Designing a minibinder against a CinA family protein

An exposed β-strand edge poses a double chemical problem. A binder must meet its backbone hydrogen-bond donors and acceptors in register, while also accommodating the mix of greasy and charged side chains around it. Here that edge belonged to a CinA family protein from Massilicoli timonensis, and the starting design was a 63-residue minibinder. All structures and binding effects below came from modeling and have not been tested by experiment.

Target sequence: MEINEKMMELVAALRRSNLHIATCESLTAGLFAAHVASIAHASQVLKGGIIAYQNEVKEQIVGVPAALIKQHGVVSSACVKAMAKAVKERFRCEIGISFSGNAGPDCLEGKPVGCVYMGIALHEECFAYELQLKGSRNAIREQCVCIGCEELLKLIKRAA

Starting binder sequence: VKEYVFSYNFGTDEDGKPTEESLKKIEEFREKALELEDEDADEEEFEELNKKYPGYASIRRRR

Here is the predicted structure of the unmutated complex.
Amino acid sequence: MEINEKMMELVAALRRSNLHIATCESLTAGLFAAHVASIAHASQVLKGGIIAYQNEVKEQIVGVPAALIKQHGVVSSACVKAMAKAVKERFRCEIGISFSGNAGPDCLEGKPVGCVYMGIALHEECFAYELQLKGSRNAIREQCVCIGCEELLKLIKRAA
Amino acid sequence: VKEYVFSYNFGTDEDGKPTEESLKKIEEFREKALELEDEDADEEEFEELNKKYPGYASIRRRR
Repeated sequence: MEINEKMMELVAALRRSNLHIATCESLTAGLFAAHVASIAHASQVLKGGIIAYQNEVKEQIVGVPAALIKQHGVVSSACVKAMAKAVKERFRCEIGISFSGNAGPDCLEGKPVGCVYMGIALHEECFAYELQLKGSRNAIREQCVCIGCEELLKLIKRAA
Repeated sequence: VKEYVFSYNFGTDEDGKPTEESLKKIEEFREKALELEDEDADEEEFEELNKKYPGYASIRRRR
């Protein structure tokens, strides 16, 4: 479908530029990486990732500073930037992408369902995206994947 | 290290999917915002861009 075509384009762009990606996924829980992996030749571009579903995993495994989590929470631009940078470094690649937010029905940190943050670390740059998404739990998770794919494509093509 | 925060507000149709209008507005915004980022634009330039896309998108620099 449309997301599959966009993911094919992303994998092709990563291959052409000899770029590699690692993921740090909370609410998407591996869905982004799974979409990348569904494309032929994904092993040439996908290094791996961490499913950082709990706060302590973000701190203890990913390496998000405890003070950052205390001050900003995990549903924040600060947290997704730290997550994206950390997996980029841990996997020794050029790109880290991260997702943290409220897919619902439960909400964290006083923020509404659909409040999602995405981070992209690319070389020496780091981008955060504040998103207010709508729909069911899985629709929100799928939108994260689509948005992440599109944003990466734009950043990669301009950095080439 | 350059750090930026984008905020996107996708409108949704009856099926819960982003509307064509919101997708087009956000795409236009993204292209212009990345141009400003490449030019190392100041906060006033980002604020002027943000005013052109009310309800759709904004960008700010974080240091």

In the starting model, the binder's first strand paired with the target strand around C126 to E130, and its first helix lay against target residues E151 to R158. Each design mutated the running best, initially the starting binder.

Design 1. F10A shortened a binder loop residue that packed against target L133 and I147. In the computational screen, it was predicted to weaken binding greatly. No reliable bound pose emerged, probably because a methyl group could not cover the hydrophobic patch that the ring had occupied.

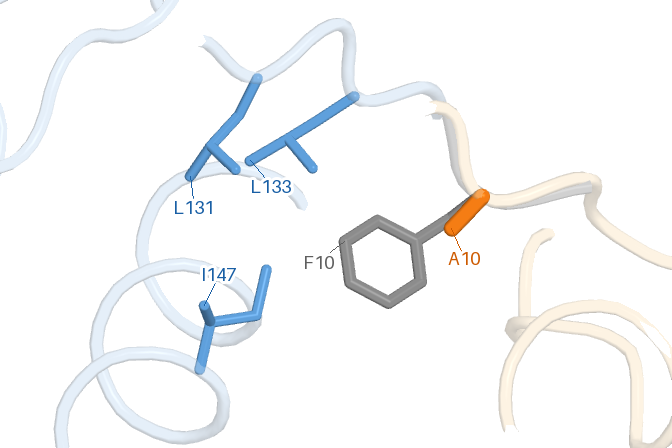
F10A laid onto the earlier design's pose near target L131, L133 and I147, with the old side chain gray, the new one orange and target residues blue. These views use one predicted model apiece and draw its polar contacts as dashes; the description keeps to bonds found in a majority of the models.

Design 2. E3N replaced a first-strand glutamate that formed salt bridges with target K81 and K85 and packed against K81 and C126. In the model, this made the binder less sticky toward the target. Its placement became uncertain. Asparagine is shorter and neutral, so it presumably could not satisfy the two lysines.

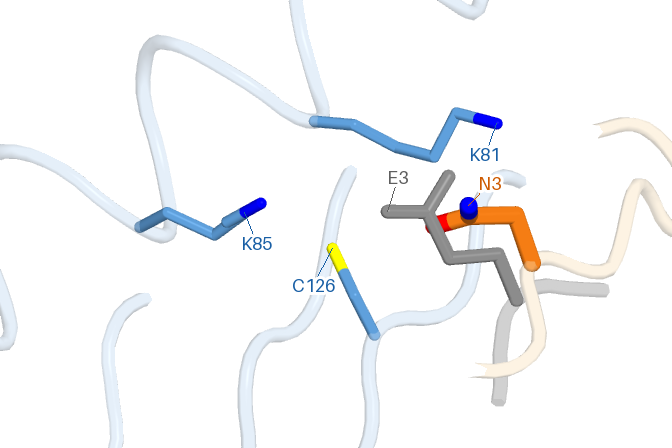
E3N with target K81, K85 and C126.

Design 3. V1R and K2F altered the binder's N-terminus, where V1 touched target E124 and K2 made a backbone hydrogen bond with target C126. Given both mutations, the binder was expected to bind about as before. Neither new residue kept a steady contact, and binder F6 lost its packing on target F127. These contacts apparently contributed little here, and neither mutation was kept.

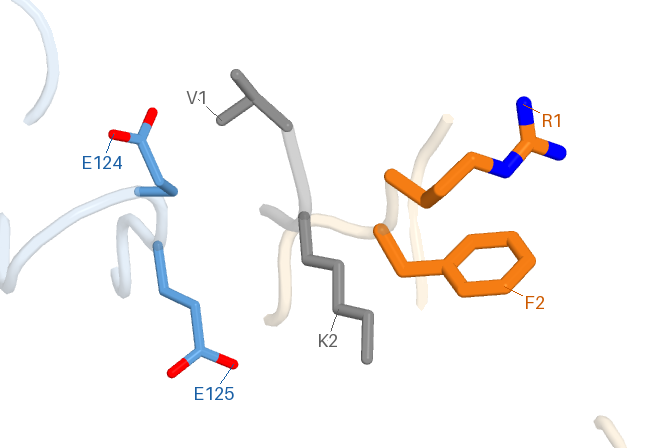
V1R and K2F with target E124 and E125.

Design 4. R30Y changed a first-helix arginine that packed against target E151 and K154 and formed a salt bridge with E151. The predicted affinity trailed that of the running best. The complex could not be modeled with confidence. Tyrosine lacks arginine's charge and flexibility, so losing the ion pair was a plausible cause.

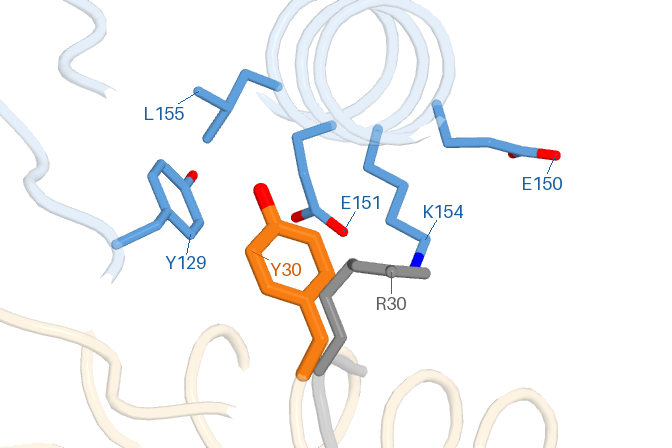
R30Y with target Y129, E150, E151, K154 and L155.

Design 5. F6L and Y8R changed two first-strand aromatics, both backbone-bonded to the target strand. F6 packed on target F127 and Y129, while Y8 packed on target Y129, L131 and E151 and hydrogen-bonded to E151. The variant's computed binding underperformed the running best by a wide margin. No dependable pose remained. Placing a charge against hydrophobic surface could have been costly, but this design alone could not separate the two mutations.

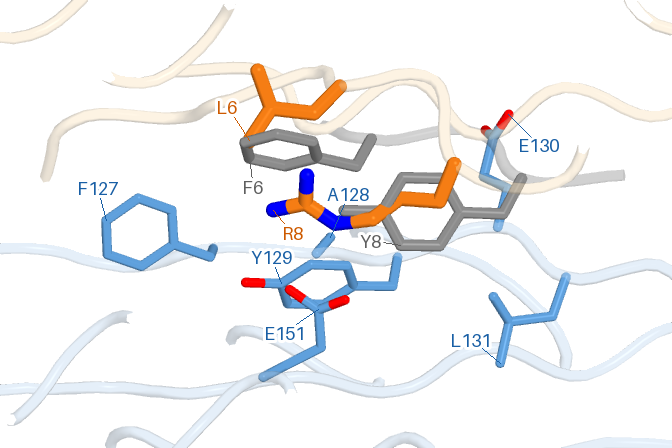
F6L and Y8R laid onto the earlier design's pose near target F127, A128, Y129, E130, L131 and E151.

Design 6. K2M replaced the lysine backbone-bonded to target C126, and E37H replaced a first-helix glutamate lying near the like-charged target E125. The predicted verdict was no real gain or loss, so the running best stayed. H37 hydrogen-bonded to target E125 and packed on F127. However, M2 had no steady contact, binder Y4 lost its C126 bond and F127 packing, and binder V5 left target E130. Gains and losses may have canceled.

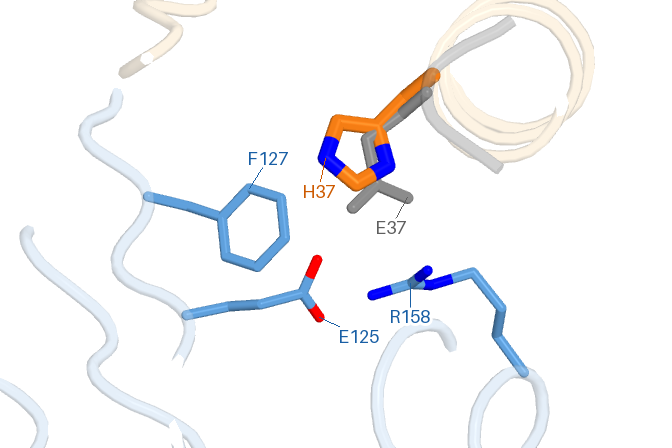
E37H with target E125, F127 and R158.

Design 7. E3L and S7N changed two first-strand residues, the glutamate paired with target K81 and K85 and a serine hydrogen-bonded to target E130. The screen predicted much weaker binding. The binder had no well-defined placement. Leucine cannot form salt bridges, which echoed E3N, although S7N may have added to the loss.

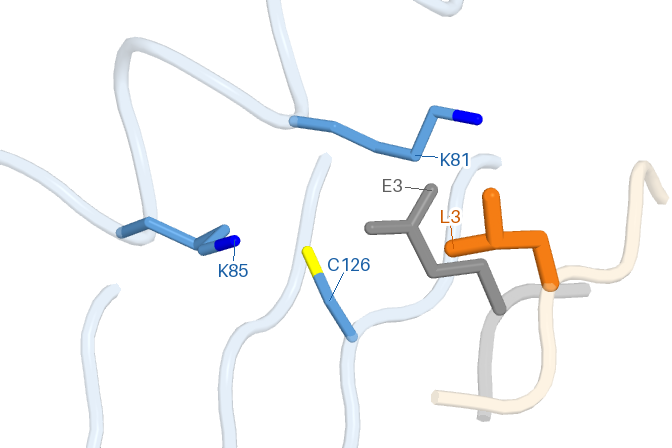
E3L with target K81, K85 and C126.

Design 8. F10I put a branched aliphatic side chain in place of the loop ring resting on target L133 and I147. The modeled binder became less sticky toward the target. Its pose was uncertain, though the penalty was smaller than with alanine. Hydrophobicity alone seemed insufficient, suggesting that the patch needed a ring's reach or flat face.

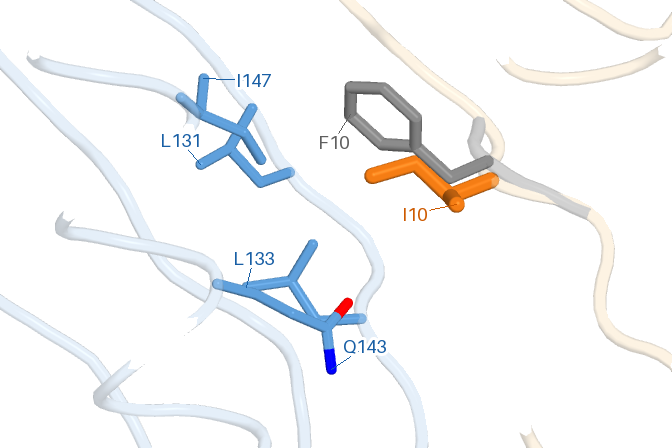
F10I with target L131, L133, Q143 and I147.

Design 9. L34E introduced an acid where a first-helix leucine packed against target L155 and R158. With this mutation, the binder was expected to bind less well. No trustworthy pose was found. Although glutamate might have paired with the arginine, this spot probably needed nonpolar contact with L155 and the arginine's hydrocarbon stem.

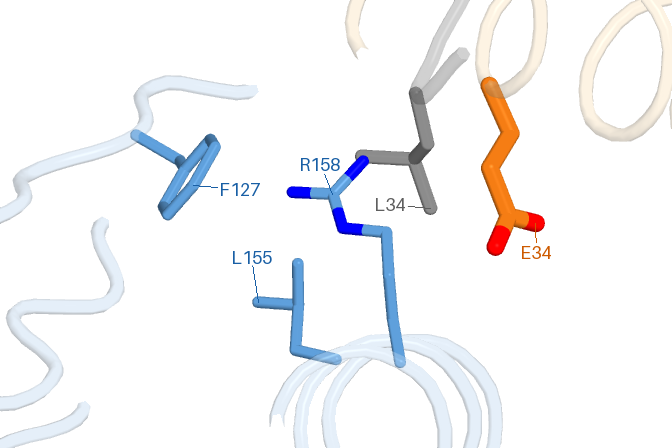
L34E with target F127, L155 and R158.

Design 10. F10Y added a hydroxyl to the ring on target L133 and I147, and D38E lengthened a first-helix acid that packed and ion-paired with target R158. The computed affinity roughly equaled that of the running best, which was retained. Y10 kept both packing partners, and E38 kept the salt bridge without the packing. Preserving the ring and the charge was apparently enough.

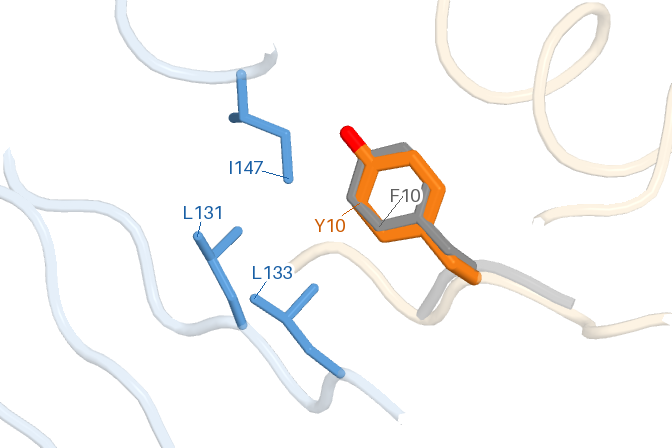
F10Y with target L131, L133 and I147.

Design 11. S7G removed the binder hydroxyl bonded to target E130, and N9K replaced a loop residue that only grazed target Q132. The variant's predicted binding fell short of the running best. Its position on the target was unresolved. Glycine gives up that hydrogen bond and tends to loosen strands, but the lysine could also have contributed.

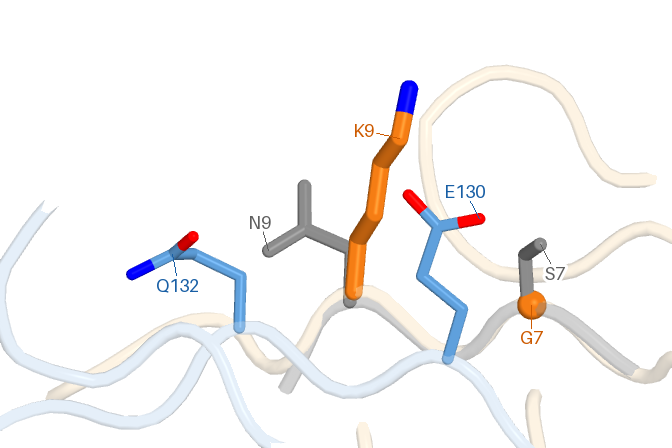
S7G and N9K with target E130 and Q132.

Design 12. F6L, this time alone, replaced the first-strand ring that packed on target F127 and Y129. It proved a keeper, with far better predicted binding, and became the running best. L6 preserved both packing contacts and the backbone bonds to target A128 and E130. Binder K2 gained a backbone bond to target E124, binder E37 moved away from target E125, and binder V5 lost contact with target A128. The smaller leucine may have let the strands settle together more comfortably. The result also pointed to Y8R as the likely liability in design 5.

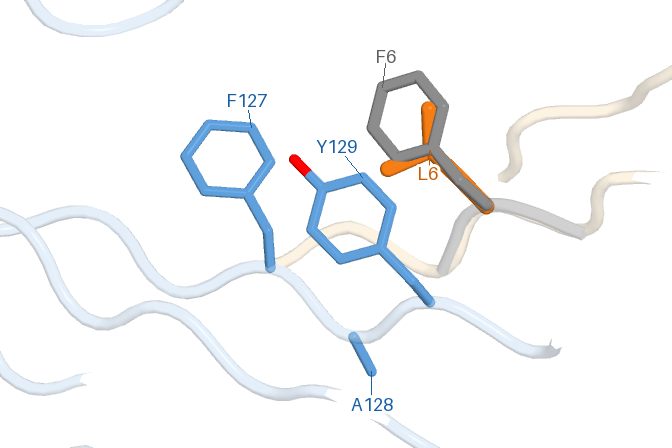
F6L with target F127, A128 and Y129.

Design 13. L6Y put a ring back against target F127 and Y129, and E37L removed a helix acid that now formed a salt bridge with target R158. The pair was predicted to weaken binding. Y6 kept leucine's contacts, and L37 packed on target F127 and R158. Binder V1 and V5 gained packing while E3 lost some. Crowding at position 6 or the missing salt bridge could have outweighed the added contacts.

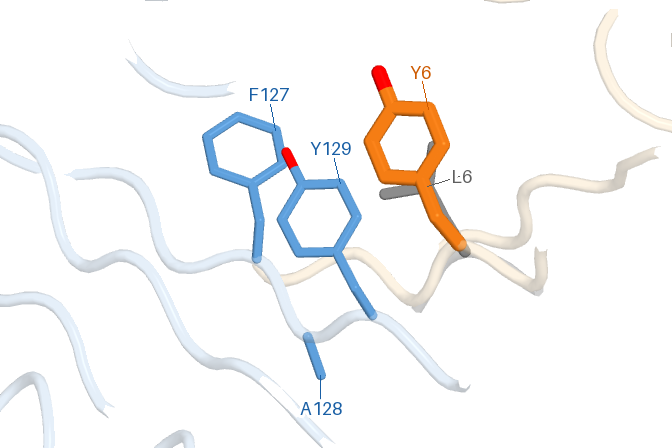
L6Y with target F127, A128 and Y129.

Design 14. E3W and E27Y replaced two binder acids with aromatics. E3 paired with target K81 and K85, while E27, in the first helix, paired with target K154 and lay near target E150. In the model, the binder became far less sticky. No convincing pose survived. Salt bridges were forfeited at both sites, so neither mutation could be singled out, though the result fit the earlier losses at position 3.

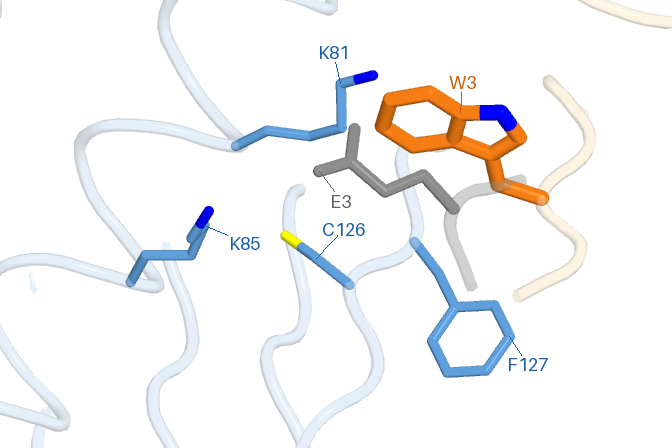
E3W with target K81, K85, C126 and F127.

Design 15. Y4V shrank a first-strand residue that packed on target F127 and made backbone bonds with target C126 and A128. D38Q replaced the helix acid resting against target R158. Given both, the binder was expected to bind much worse. V4 and Q38 kept their packing partners, but V4 lost the C126 bond, binder K2 lost its bond to target E124, and binder L6 left F127. Binder Y8 gained a backbone bond to target Q132, and binder E3 gained packing on target K81. The strand's N-terminal end may have loosened, although the lost charge beside R158 could also have mattered.

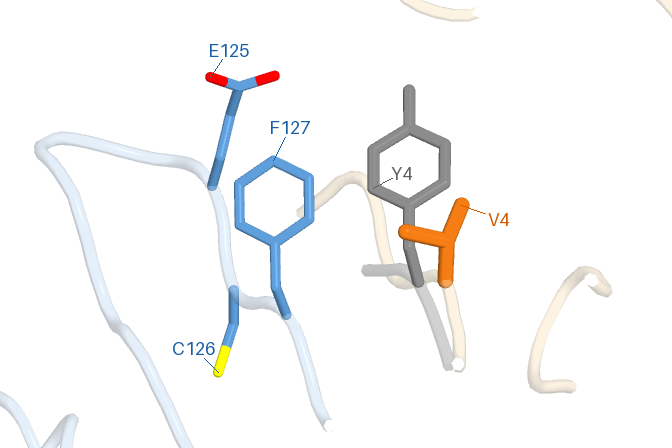
Y4V with target E125, C126 and F127.

Design 16. K2W replaced the binder lysine now backbone-bonded to target E124 and C126, and S7R replaced the serine bonded to target E130. The predicted affinity fell far below that of the running best. The bound arrangement was uncertain. Position 2 had tolerated large side chains in the starting binder, so suspicion leaned toward S7R, even though arginine could in principle pair with E130.

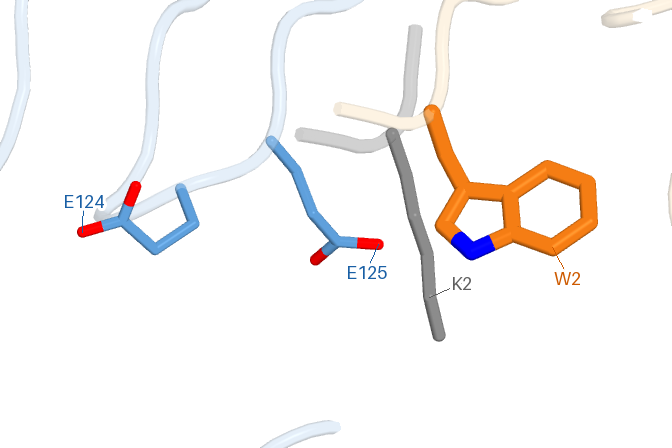
K2W with target E124 and E125.

Design 17. V1M lengthened the terminal residue, which now only brushed target E124, and L34F enlarged the helix residue that now packed on target K154. The variant's computed binding outperformed the running best, and both mutations were carried forward. M1 packed on target K85, E124 and E125, while F34 spanned target K154, L155 and R158. Binder V5 gained contact with target S77, binder R30 and D38 lost some packing, and binder E37 again neared target E125. Broader nonpolar coverage probably helped, though neither mutation was tested alone.

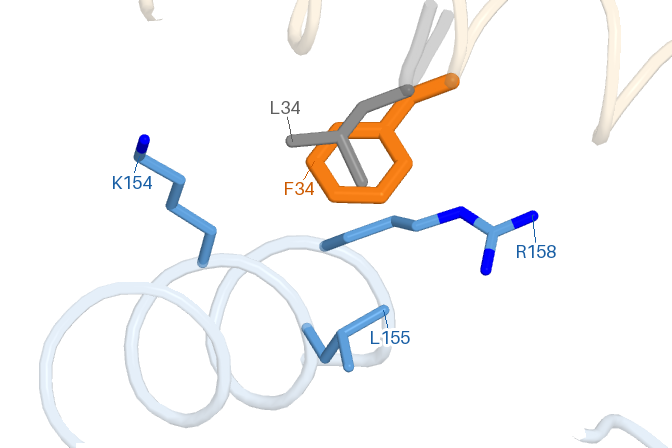
L34F with target K154, L155 and R158.

Design 18. K2R changed the lysine backbone-bonded to target E124 and C126, and K52E reversed a second-helix charge with no steady target contact. The prediction showed neither gain nor loss, and the pair was not kept. R2 retained both backbone bonds and added a salt bridge to target E125, while E52 still had no steady contact. The new ion pair may have been too exposed to water to add much.

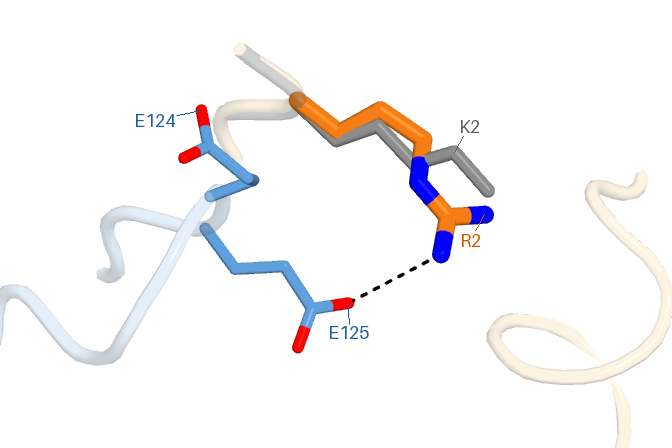
K2R with target E124 and E125.

The overall best was design 17, carrying V1M, F6L and L34F. It had a confidently modeled interface and was predicted to bind far better than the starting binder.

Final binder sequence: MKEYVLSYNFGTDEDGKPTEESLKKIEEFREKAFELEDEDADEEEFEELNKKYPGYASIRRRR

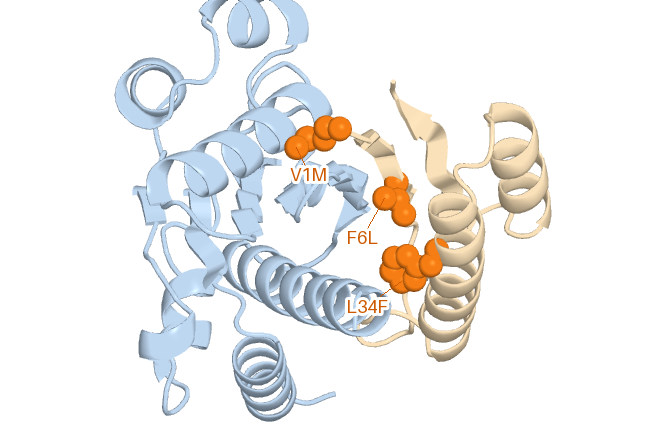
The final complex, with the target pale blue, the binder pale orange and side chains that differ from the start as orange spheres.

For this target, the predictions favored a binder strand paired through its backbone with target E124 to E130, with side chains matched to each neighboring patch. Binder position 3 favored glutamate facing target K81 and K85. Position 6 favored leucine over an aromatic against target F127 and Y129, the clearest single gain, whereas position 10 favored an aromatic over target L133 and I147. Keeping Y4, S7 and Y8 also looked prudent, although each was changed only alongside another mutation.

On the binder's helix, the predictions favored arginine at position 30 for target E151 and a hydrophobic side chain at 34 for target K154, L155 and R158. Phenylalanine there, together with methionine at position 1, did best. Acids at 37 and 38 complemented R158, on weaker evidence, and position 2 accepted several side chains. The models argued against neutralizing position 3 or 30, shrinking the ring at 10, or placing charge at 34 and probably at 8.